Student: The target is an HTH merR-type domain-containing protein from Ruminococcus sp.

Target sequence: MHELKTINEVCKMLGLTSRTIRYYEQLGLIVTKHENKNALRRLDGENIERLRKIRFLRKLGLSLDEIKSAVVSDETAAEMIRGKSAELSAEMAALDDRIRMLHVVLTAAEKGENIYDAEKKLHQPVDDPENLRIAETVTRLLAERRFAELPQYLDGEMKTMPPEFIGHLWDNHIKPCGAFVGYGGLQTDGSEIVSRLRFEKLGVKIRMHICGGVAATVFLQYCRVDETA

Starting minibinder: MSFFLASSSSGGSSRSRSRRFFFRLMILLAKYAGNEEELERETERLRRALGISPEEVESFLRELRGYFEENPESFEILRRHFSR

In silico complex, binder last:
Amino acid sequence: MHELKTINEVCKMLGLTSRTIRYYEQLGLIVTKHENKNALRRLDGENIERLRKIRFLRKLGLSLDEIKSAVVSDETAAEMIRGKSAELSAEMAALDDRIRMLHVVLTAAEKGENIYDAEKKLHQPVDDPENLRIAETVTRLLAERRFAELPQYLDGEMKTMPPEFIGHLWDNHIKPCGAFVGYGGLQTDGSEIVSRLRFEKLGVKIRMHICGGVAATVFLQYCRVDETA
Amino acid sequence: MSFFLASSSSGGSSRSRSRRFFFRLMILLAKYAGNEEELERETERLRRALGISPEEVESFLRELRGYFEENPESFEILRRHFSR
């Protein structure tokens, strides 16, 4: 517990650079010891454990200022981690919305429209009634195996796929799910509309970005049957 | 679009460029079946155009080839459609 280790030894133990450890000392986050001006600086077990905590908190995305507060107590650390989680969640939401906006602009470009005129379309909500109608239609066409009718609701490379191939993809995906039971409805999830289908053994979620009158992306996921209600 | 990727547990973090690349790569596999040199050239061209890392390309190729090995009829449908 009280074995002293040199900075170089601690670098090897923790995967930190000596510059990083000295910087943390400069900030007052750790304390080193030396017996005289010529002795190598060393760290005791308490400060080695503090470095382990700092490294972990940095991996979670905390700034050094936040870490200074977090190392005061476990309660303070939990509070700082909670705040960081909220911050990152907000950043994820902002990025998701930016992706939605990019899809709107790209759909306009594929129709030959001036992309700078697409700005007015950026304010349409994800759950616009037309978007919900398209999502419901794509869902029904897949569940009813009406693959030849799908291309008019698809975009990009999927629009060029033969309906027979789409049918094989669908059948391979639902093979482990058992018999179709029913529809679970639509919900929004960020920039996506999610349709839920209930089968005997598994559920299926169909995730769609709907813009410009088409499903720009269609994405299938398995889920538990109780998640389809 | 991404029917194929839905079961890979990508966690909904799929990027638009990666999804477009994946489908275009699938078409290239079908179009240049049996011509590894041309497939490699066209894949590299597409990778650069869409800004996809070489590691992602290898991952996508492994996934697509694995799927079509297990589902050769599906690959044949694509091959017939795109190879002319």
């Amino acid at each position: 517990m009280h074995e002293l280790k040199t900075i170089n030894e601690v670098c090897k133990m923790l995967g930190l650079t000596s510059r990083t450890i000295r910087y943390y000392e400069q900030l007052g986050l750790i304390v080193t010891k030396h017996e005289n001006k010529n002795a190598l600086r060393r760290l005791d077990g308490e400060n080695i454990e503090r470095l382990r905590k700092i490294r972990f908190l940095r991996k979670l995305g905390l700034s050094l200022d936040e870490i200074k507060s977090a190392v005061v107590s476990d309660e303070t650390a939990a509070e700082m981690i909670r705040g960081k989680s909220a911050e990152l969640s907000a950043e994820m939401a902002a990025l998701d919305d930016r992706i939605r906006m990019l899809h709107v602009v790209l759909t306009a470009a594929e129709k030959g429209e001036n992309i700078y005129d697409a700005e007015k379309k950026l304010h349409q909500p994800v759950d616009d009634p037309e978007n919900l109608r398209i999502a419901e239609t794509v869902t029904r066409l897949l569940a009813e195996r009406r693959f030849a009718e799908l291309p008019q609701y698809l975009d990009g490379e999927m629009k060029t796929m033969p309906p027979e191939f789409i049918g094989h993809l669908w059948d391979n995906h639902i093979k482990p799910c058992g018999a179709f039971v029913g529809y679970g409805g639509l919900q929004t999830d960020g920039s996506e509309i999610v349709s839920r289908l209930r089968f005997e053994k598994l559920g299926v979620k169909i995730r769609m970005h709907i813009c410009g009158g088409v499903a720009a992306t269609v994405f299938l996921q398995y889920c538990r049957v109780d998640e389809t209600a | 679009m991404s029917f194929f990727l839905a079961s890979s547990s990508s966690g909904g973090s799929s990027r638009s460029r990666s999804r477009r690349f994946f489908f275009r790569l699938m078409i290239l596999l079908a179009k240049y079946a049996g011509n590894e040199e041309e497939l490699e050239r066209e894949t590299e061209r597409l990778r650069r155009a869409l800004g996809i890392s070489p590691e992602e390309v290898e991952s996508f190729l492994r996934e697509l080839r694995g799927y079509f090995e297990e589902n050769p009829e599906s690959f044949e449908i694509l091959r017939r459609h795109f190879s002319r």

Tutor: All the structures and binding outcomes we discuss are computed, not measured.

Student: What happens when the binder's phenylalanine 3 goes to tyrosine and arginine 80 to lysine?

Tutor: Binding is predicted to stay about the same, so the starting design remains the current lead. Phe3, on the binder's strand, packs against the target's Met158, Leu169 and Val218, whereas tyrosine finds no steady partner. The contacts don't explain why that costs so little. Arg80, in the fourth helix, only grazes the target's Glu164, and lysine loses that touch.

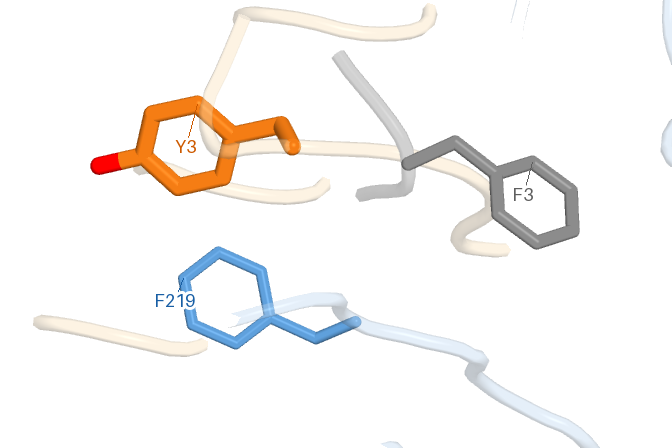
Phenylalanine 3 to tyrosine near Phe219, with the old side chain gray, the new one orange and the target blue. Throughout, dashed lines are the polar contacts of just the one model drawn; the text goes by what most predictions agree on, which may be fewer bonds.

Student: What about serine 2 to proline with phenylalanine 82 to tyrosine?

Tutor: This pair is predicted to strengthen binding and becomes the current lead. Ser2, in a loop, has no steady contact, while proline brushes the target's Val218 and may stiffen the approach to the strand. In the fourth helix, position 82 trades packing on the target's Met161 for a hydrogen bond to Thr160. Either swap could be responsible.

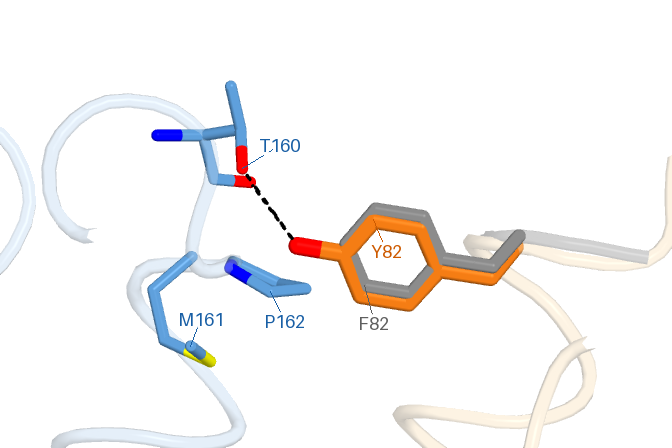
Phenylalanine 82 to tyrosine beside the target's Thr160, Met161 and Pro162.

Student: And serine 74 to glycine with isoleucine 77 to phenylalanine?

Tutor: Affinity is expected to be greatly reduced, and no reliable bound arrangement emerges. In the lead's fourth helix, Ser74 packs on the target's Phe165 and hydrogen-bonds to His168, while Ile77 lies against Glu164, Phe165 and His168. Glycine may loosen the helix, and phenylalanine may crowd it.

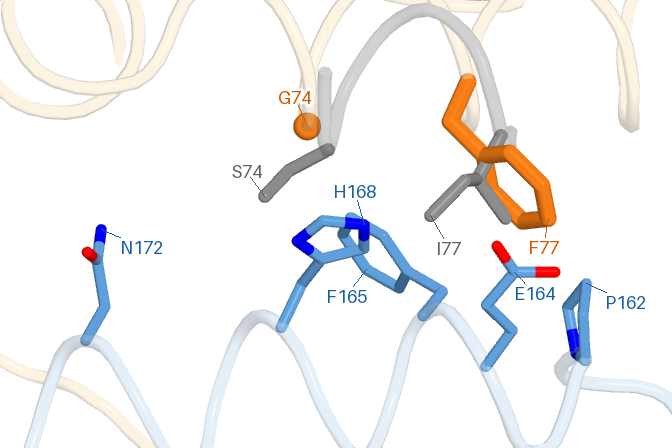
Serine 74 to glycine and isoleucine 77 to phenylalanine, facing the target's Glu164, Phe165 and His168.

Student: How does tyrosine 67 to glutamine fare with serine 74 to asparagine?

Tutor: They are predicted to weaken binding sharply, leaving the binder's placement uncertain. Tyr67, in the third helix, packs on the target's Leu169 and hydrogen-bonds to Asn172. Glutamine can hydrogen-bond but lacks the ring's broad surface, and asparagine may be too bulky beside the target's Phe165.

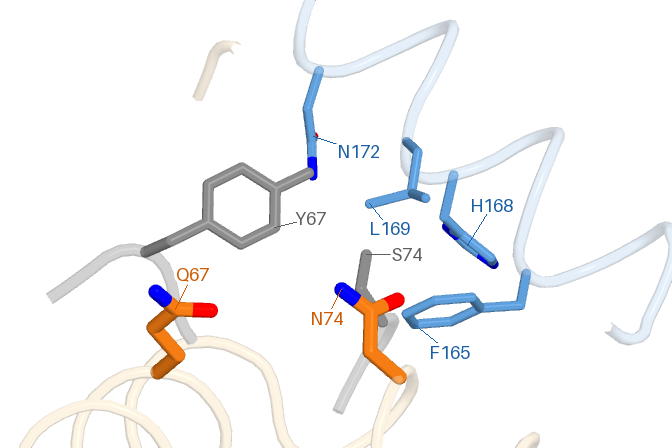
Tyrosine 67 to glutamine and serine 74 to asparagine, near the target's Phe165, His168, Leu169 and Asn172.

Student: Suppose proline 2 returns to serine, alongside isoleucine 77 to phenylalanine.

Tutor: The design is expected to reduce affinity substantially and has no dependable pose. Pro2 barely reaches the target's Val218, and the starting design docks with serine there. That makes a ring crowding the target's helix at Phe165 the likelier cause, although that swap is not tested alone.

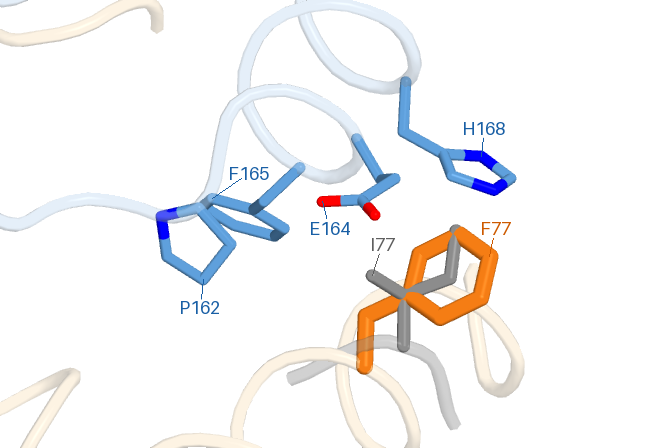
Isoleucine 77 to phenylalanine beside the target's Pro162, Glu164, Phe165 and His168.

Student: What does alanine 49 to glutamate do?

Tutor: It leaves predicted affinity essentially unchanged. Neither side chain makes steady target contact from this spot in the second helix, so the added charge probably just meets water.

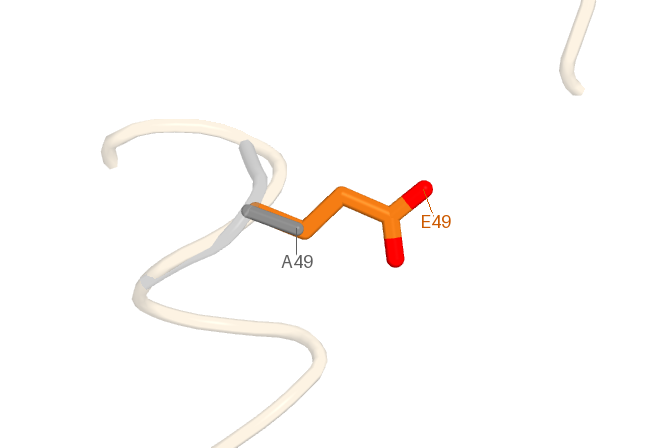
Alanine 49 to glutamate, with no target residue close enough to draw.

Student: And serine 53 to aspartate?

Tutor: No real change in binding is predicted. This loop position lacks a steady target partner before and after. Elsewhere, the binder's Glu73 settles against the target's His168, without evident benefit.

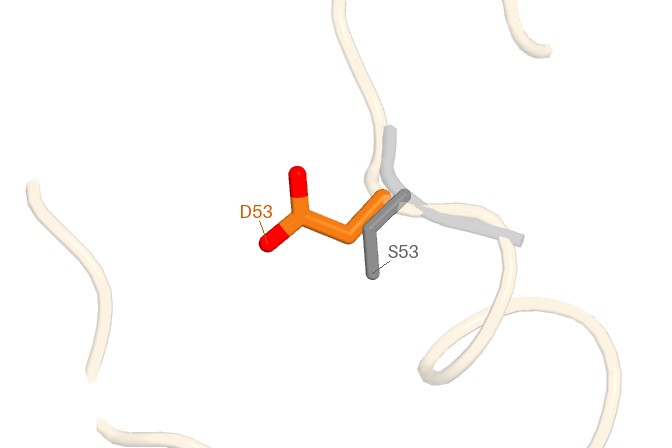
Serine 53 to aspartate, with no target residue within drawing range.

Student: How about tyrosine 82 to glutamate?

Tutor: Affinity is expected to hold roughly level, and the lead keeps its tyrosine. Glutamate drops the hydrogen bond to the target's Thr160, the binder shifts, and its Ile77 leaves the target's His168. That hydrogen bond therefore seems dispensable.

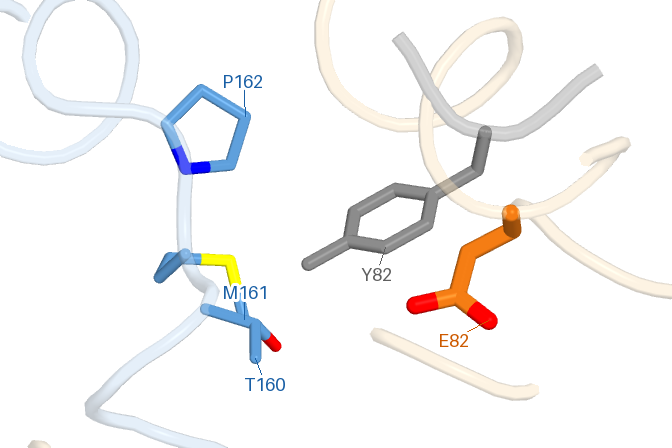
Tyrosine 82 to glutamate near the target's Thr160, Met161 and Pro162.

Student: What comes of phenylalanine 3 to histidine with isoleucine 77 to arginine?

Tutor: Together they are predicted to weaken binding severely, with no trustworthy complex. In the current lead, Phe3 rests on the target's Ile166 and Val218, and Ile77 covers Phe165 and its neighbors. Both swaps bring polar groups to largely oily surfaces, a cost that even the target's acidic Glu164 near the arginine may not offset.

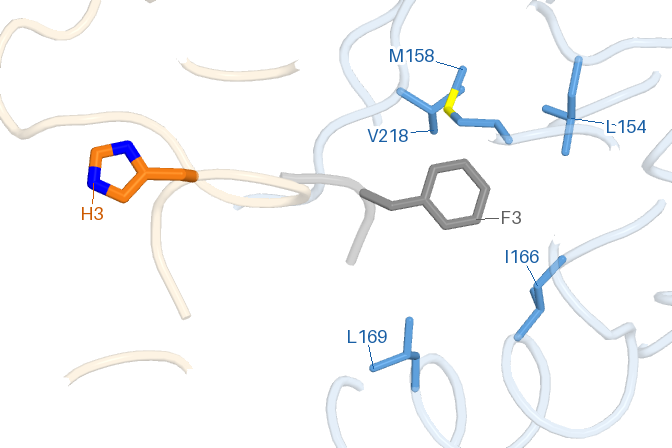
Phenylalanine 3 to histidine, overlaid on the lead's pose near the target's Ile166, Leu169 and Val218.

Student: And serine 7 to threonine with leucine 78 to phenylalanine?

Tutor: Expect much reduced affinity, with the docking left in doubt. Ser7 sits in a loop without steady contact, but Leu78, in the fourth helix, fits against the target's Met161 and Phe165. A rigid ring may not fit that space, though threonine could contribute too.

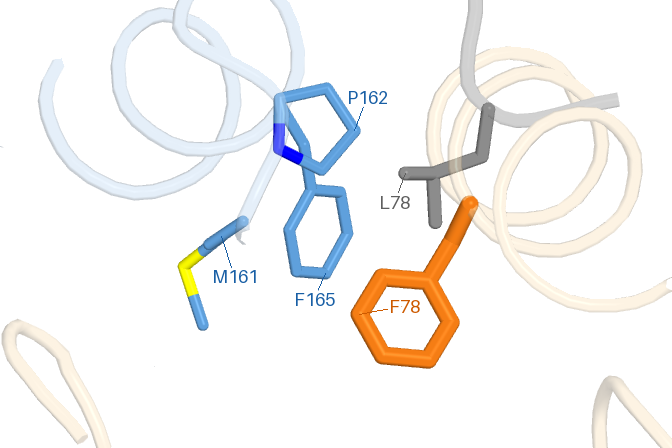
Leucine 78 to phenylalanine beside the target's Met161, Pro162 and Phe165.

Student: What does alanine 6 to threonine change?

Tutor: Predicted binding hardly moves. In the loop after the strand, alanine skims the target's Leu220, and threonine skims both Leu220 and His173. The binder's Phe4 gains packing on the target's Phe219, but the lead stands.

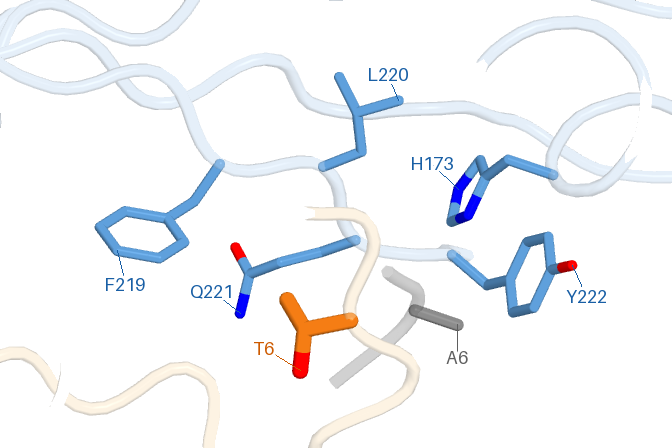
Alanine 6 to threonine near the target's His173, Phe219 and Leu220.

Student: And phenylalanine 23 to histidine?

Tutor: It is expected neither to enhance nor to reduce affinity much. From the first helix, Phe23 packs on the target's Met158 and Met161, while histidine keeps only Met158. The binder moves and its Phe4 meets the target's Phe219, perhaps compensating.

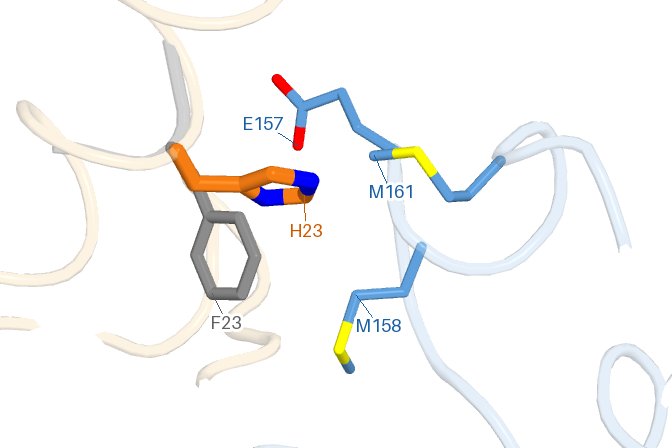
Phenylalanine 23 to histidine beside the target's Glu157, Met158 and Met161.

Student: What if phenylalanine 3 to tyrosine comes with arginine 24 to histidine?

Tutor: Binding is predicted to remain similar, in a shifted pose. Position 3 goes from packing on the target's Ile166 and Val218 to merely brushing Val218. In the first helix, Arg24 forms a salt bridge with the target's Glu157, whereas histidine keeps the packing and offers a hydrogen bond, apparently an adequate substitute.

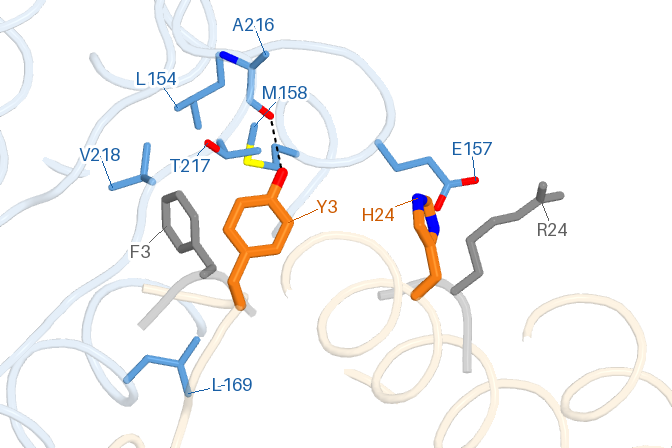
Phenylalanine 3 to tyrosine and arginine 24 to histidine, with the target's Glu157, Met158 and Val218.

Student: How do phenylalanine 3 to leucine and leucine 78 to tyrosine turn out?

Tutor: They are expected to reduce affinity heavily, and the binder finds no convincing placement. Leucine offers the target's Ile166 and Val218 less surface than Phe3 does, while tyrosine pushes a bulky, polar-tipped ring toward Met161 and Phe165. Both designs with a ring at 78 fare poorly, suggesting limited room, though each carries another swap.

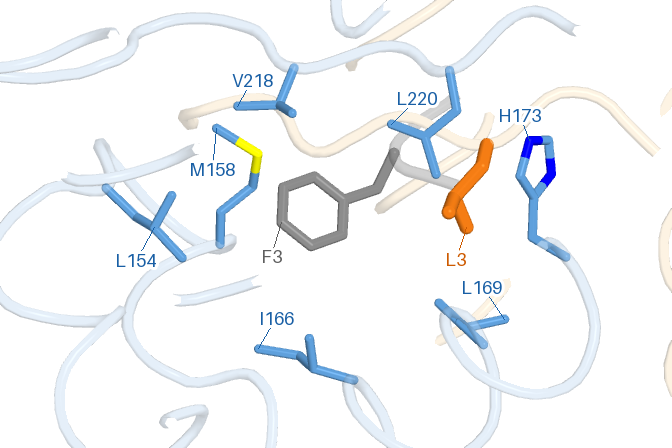
Phenylalanine 3 to leucine, overlaid on the lead's pose among the target's Ile166, Leu169, Val218 and Leu220.

Student: What about arginine 19 to lysine with serine 74 to alanine?

Tutor: This design is predicted to strengthen binding and takes over as the current lead. Lys19, in the first helix, packs on the target's Phe219 as arginine does. Ala74 replaces serine's hydrogen bond to the target's His168 with packing and stays against Phe165. Alanine is small and favors helices, which may suit this spot better than glycine or asparagine.

The binder also shifts. Its Phe3 gains packing on the target's His173 and a backbone hydrogen bond with Leu220, and its Phe4 meets Phe219, while Tyr67 and Asn71 lose their hydrogen bonds to the target's Asn172. Neither swap can be credited alone.

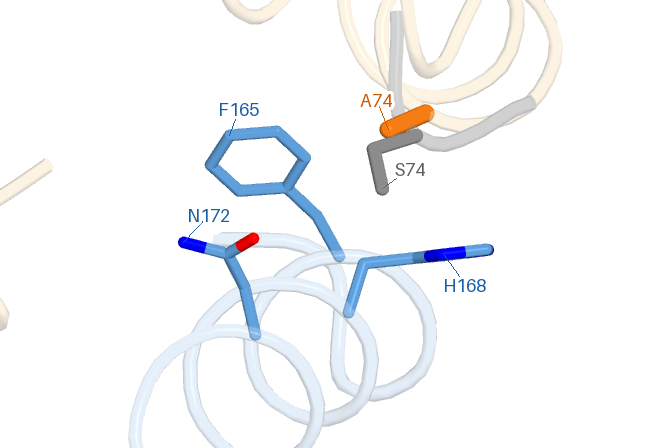
Serine 74 to alanine near the target's Phe165, His168 and Asn172.

Student: And phenylalanine 23 to valine?

Tutor: Expected affinity is little altered, so Phe23 stays. Position 23 moves from the target's Met161 to Met158. The binder's Leu5 gains packing on the target's Leu154 and Val218, while its Phe3 leaves His173, so gains and losses may cancel.

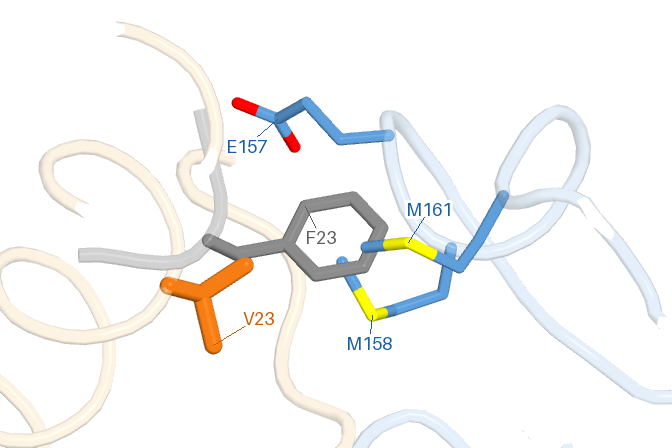
Phenylalanine 23 to valine beside the target's Glu157, Met158 and Met161.

Student: What follows from alanine 6 to proline?

Tutor: The swap is expected to enhance affinity, giving a new current lead. Alanine only grazes the target's Met158, Ala216 and Thr217, whereas proline packs on Met158. The binder's Leu5 gains the target's Leu154 and Val218, and its Ser7 moves from Asp155 to Ala216, although Ile27 and Phe68 lose their packing. Proline's ring may both fill space and steady the strand's end in a way threonine cannot.

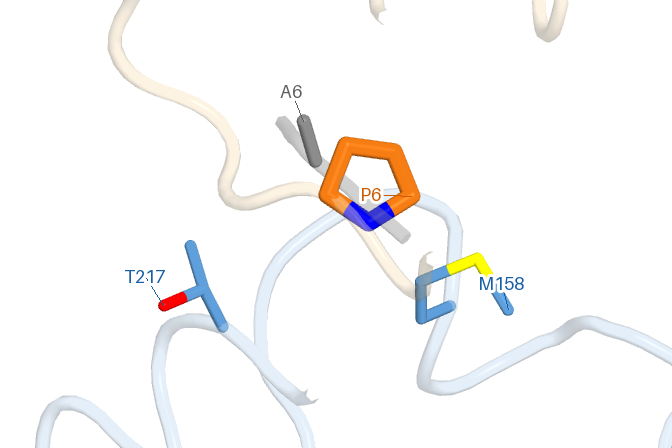
Alanine 6 to proline beside the target's Met158 and Thr217.

Student: And phenylalanine 3 to arginine with phenylalanine 4 to isoleucine?

Tutor: These are predicted to weaken binding greatly. The lead's Phe3 nestles among the target's Ile166, Leu169, Trp170, His173 and Leu220, with a backbone hydrogen bond to Leu220, and Phe4 packs on Phe219. In the shifted pose, arginine just touches the target's Asn172 and isoleucine just touches Leu169. The binder's Leu5, Pro6 and Ser7 lose contacts too. A charge probably suits that oily pocket poorly, though both swaps may matter.

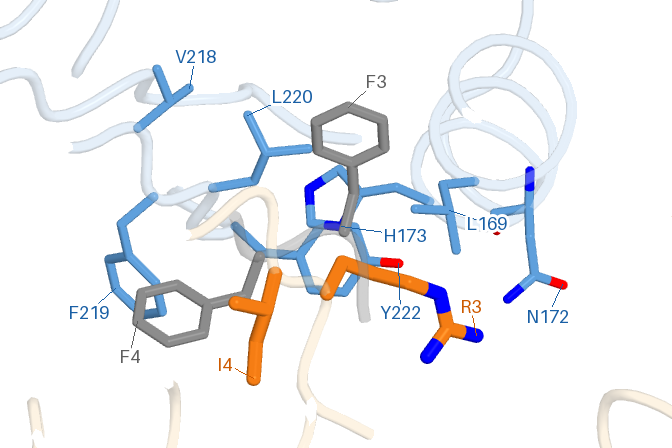
Phenylalanine 3 to arginine and phenylalanine 4 to isoleucine, near the target's Leu169, Asn172, Phe219 and Leu220.

Student: Which design is best overall?

Tutor: The lead carrying Pro2, Pro6, Lys19, Ala74 and Tyr82. It is predicted to bind far more strongly than the start, with a confidently modelled interface.

Final sequence: MPFFLPSSSSGGSSRSRSKRFFFRLMILLAKYAGNEEELERETERLRRALGISPEEVESFLRELRGYFEENPEAFEILRRHYSR

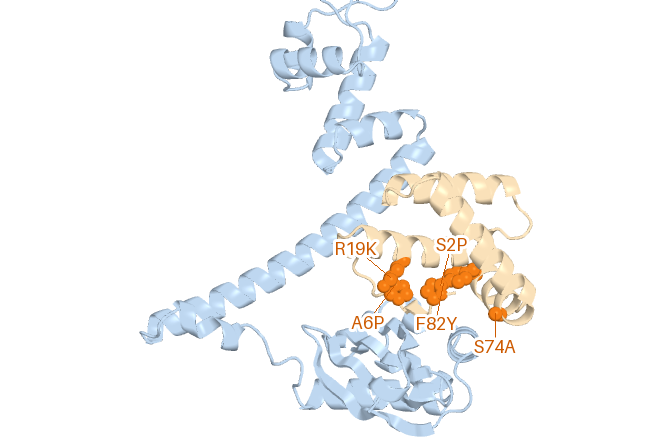
The final complex, with the target pale blue, the binder pale orange and side chains differing from the start as orange spheres.

Student: So what does this target want from a binder?

Tutor: The predictions favor a short binder segment whose backbone hydrogen-bonds along the target's strand at Ala216, Val218 and Leu220. Its side chains are hydrophobic: Phe3 in the pocket by the target's Ile166 and Trp170, Phe4 on Phe219, Leu5 on Leu154 and Val218, and Pro6 on Met158.

They also favor close packing around the target's Phe165, with a small Ala74 and aliphatic Ile77 and Leu78, joined by Met26, plus an aromatic Tyr67 on the target's Leu169. The binder's Arg24 and Tyr82 end up as polar partners for the target's Glu157, and His81 bonds to the backbone of Thr160, though positions 24 and 82, like 23, tolerate substitutes.

The predictions discourage rings at binder positions 77 and 78, arginine at 3 or 77, histidine or leucine at 3, glycine or asparagine at 74, and removing the rings at 4 and 67. Each of those warnings comes from paired swaps, so the individual blame remains an inference.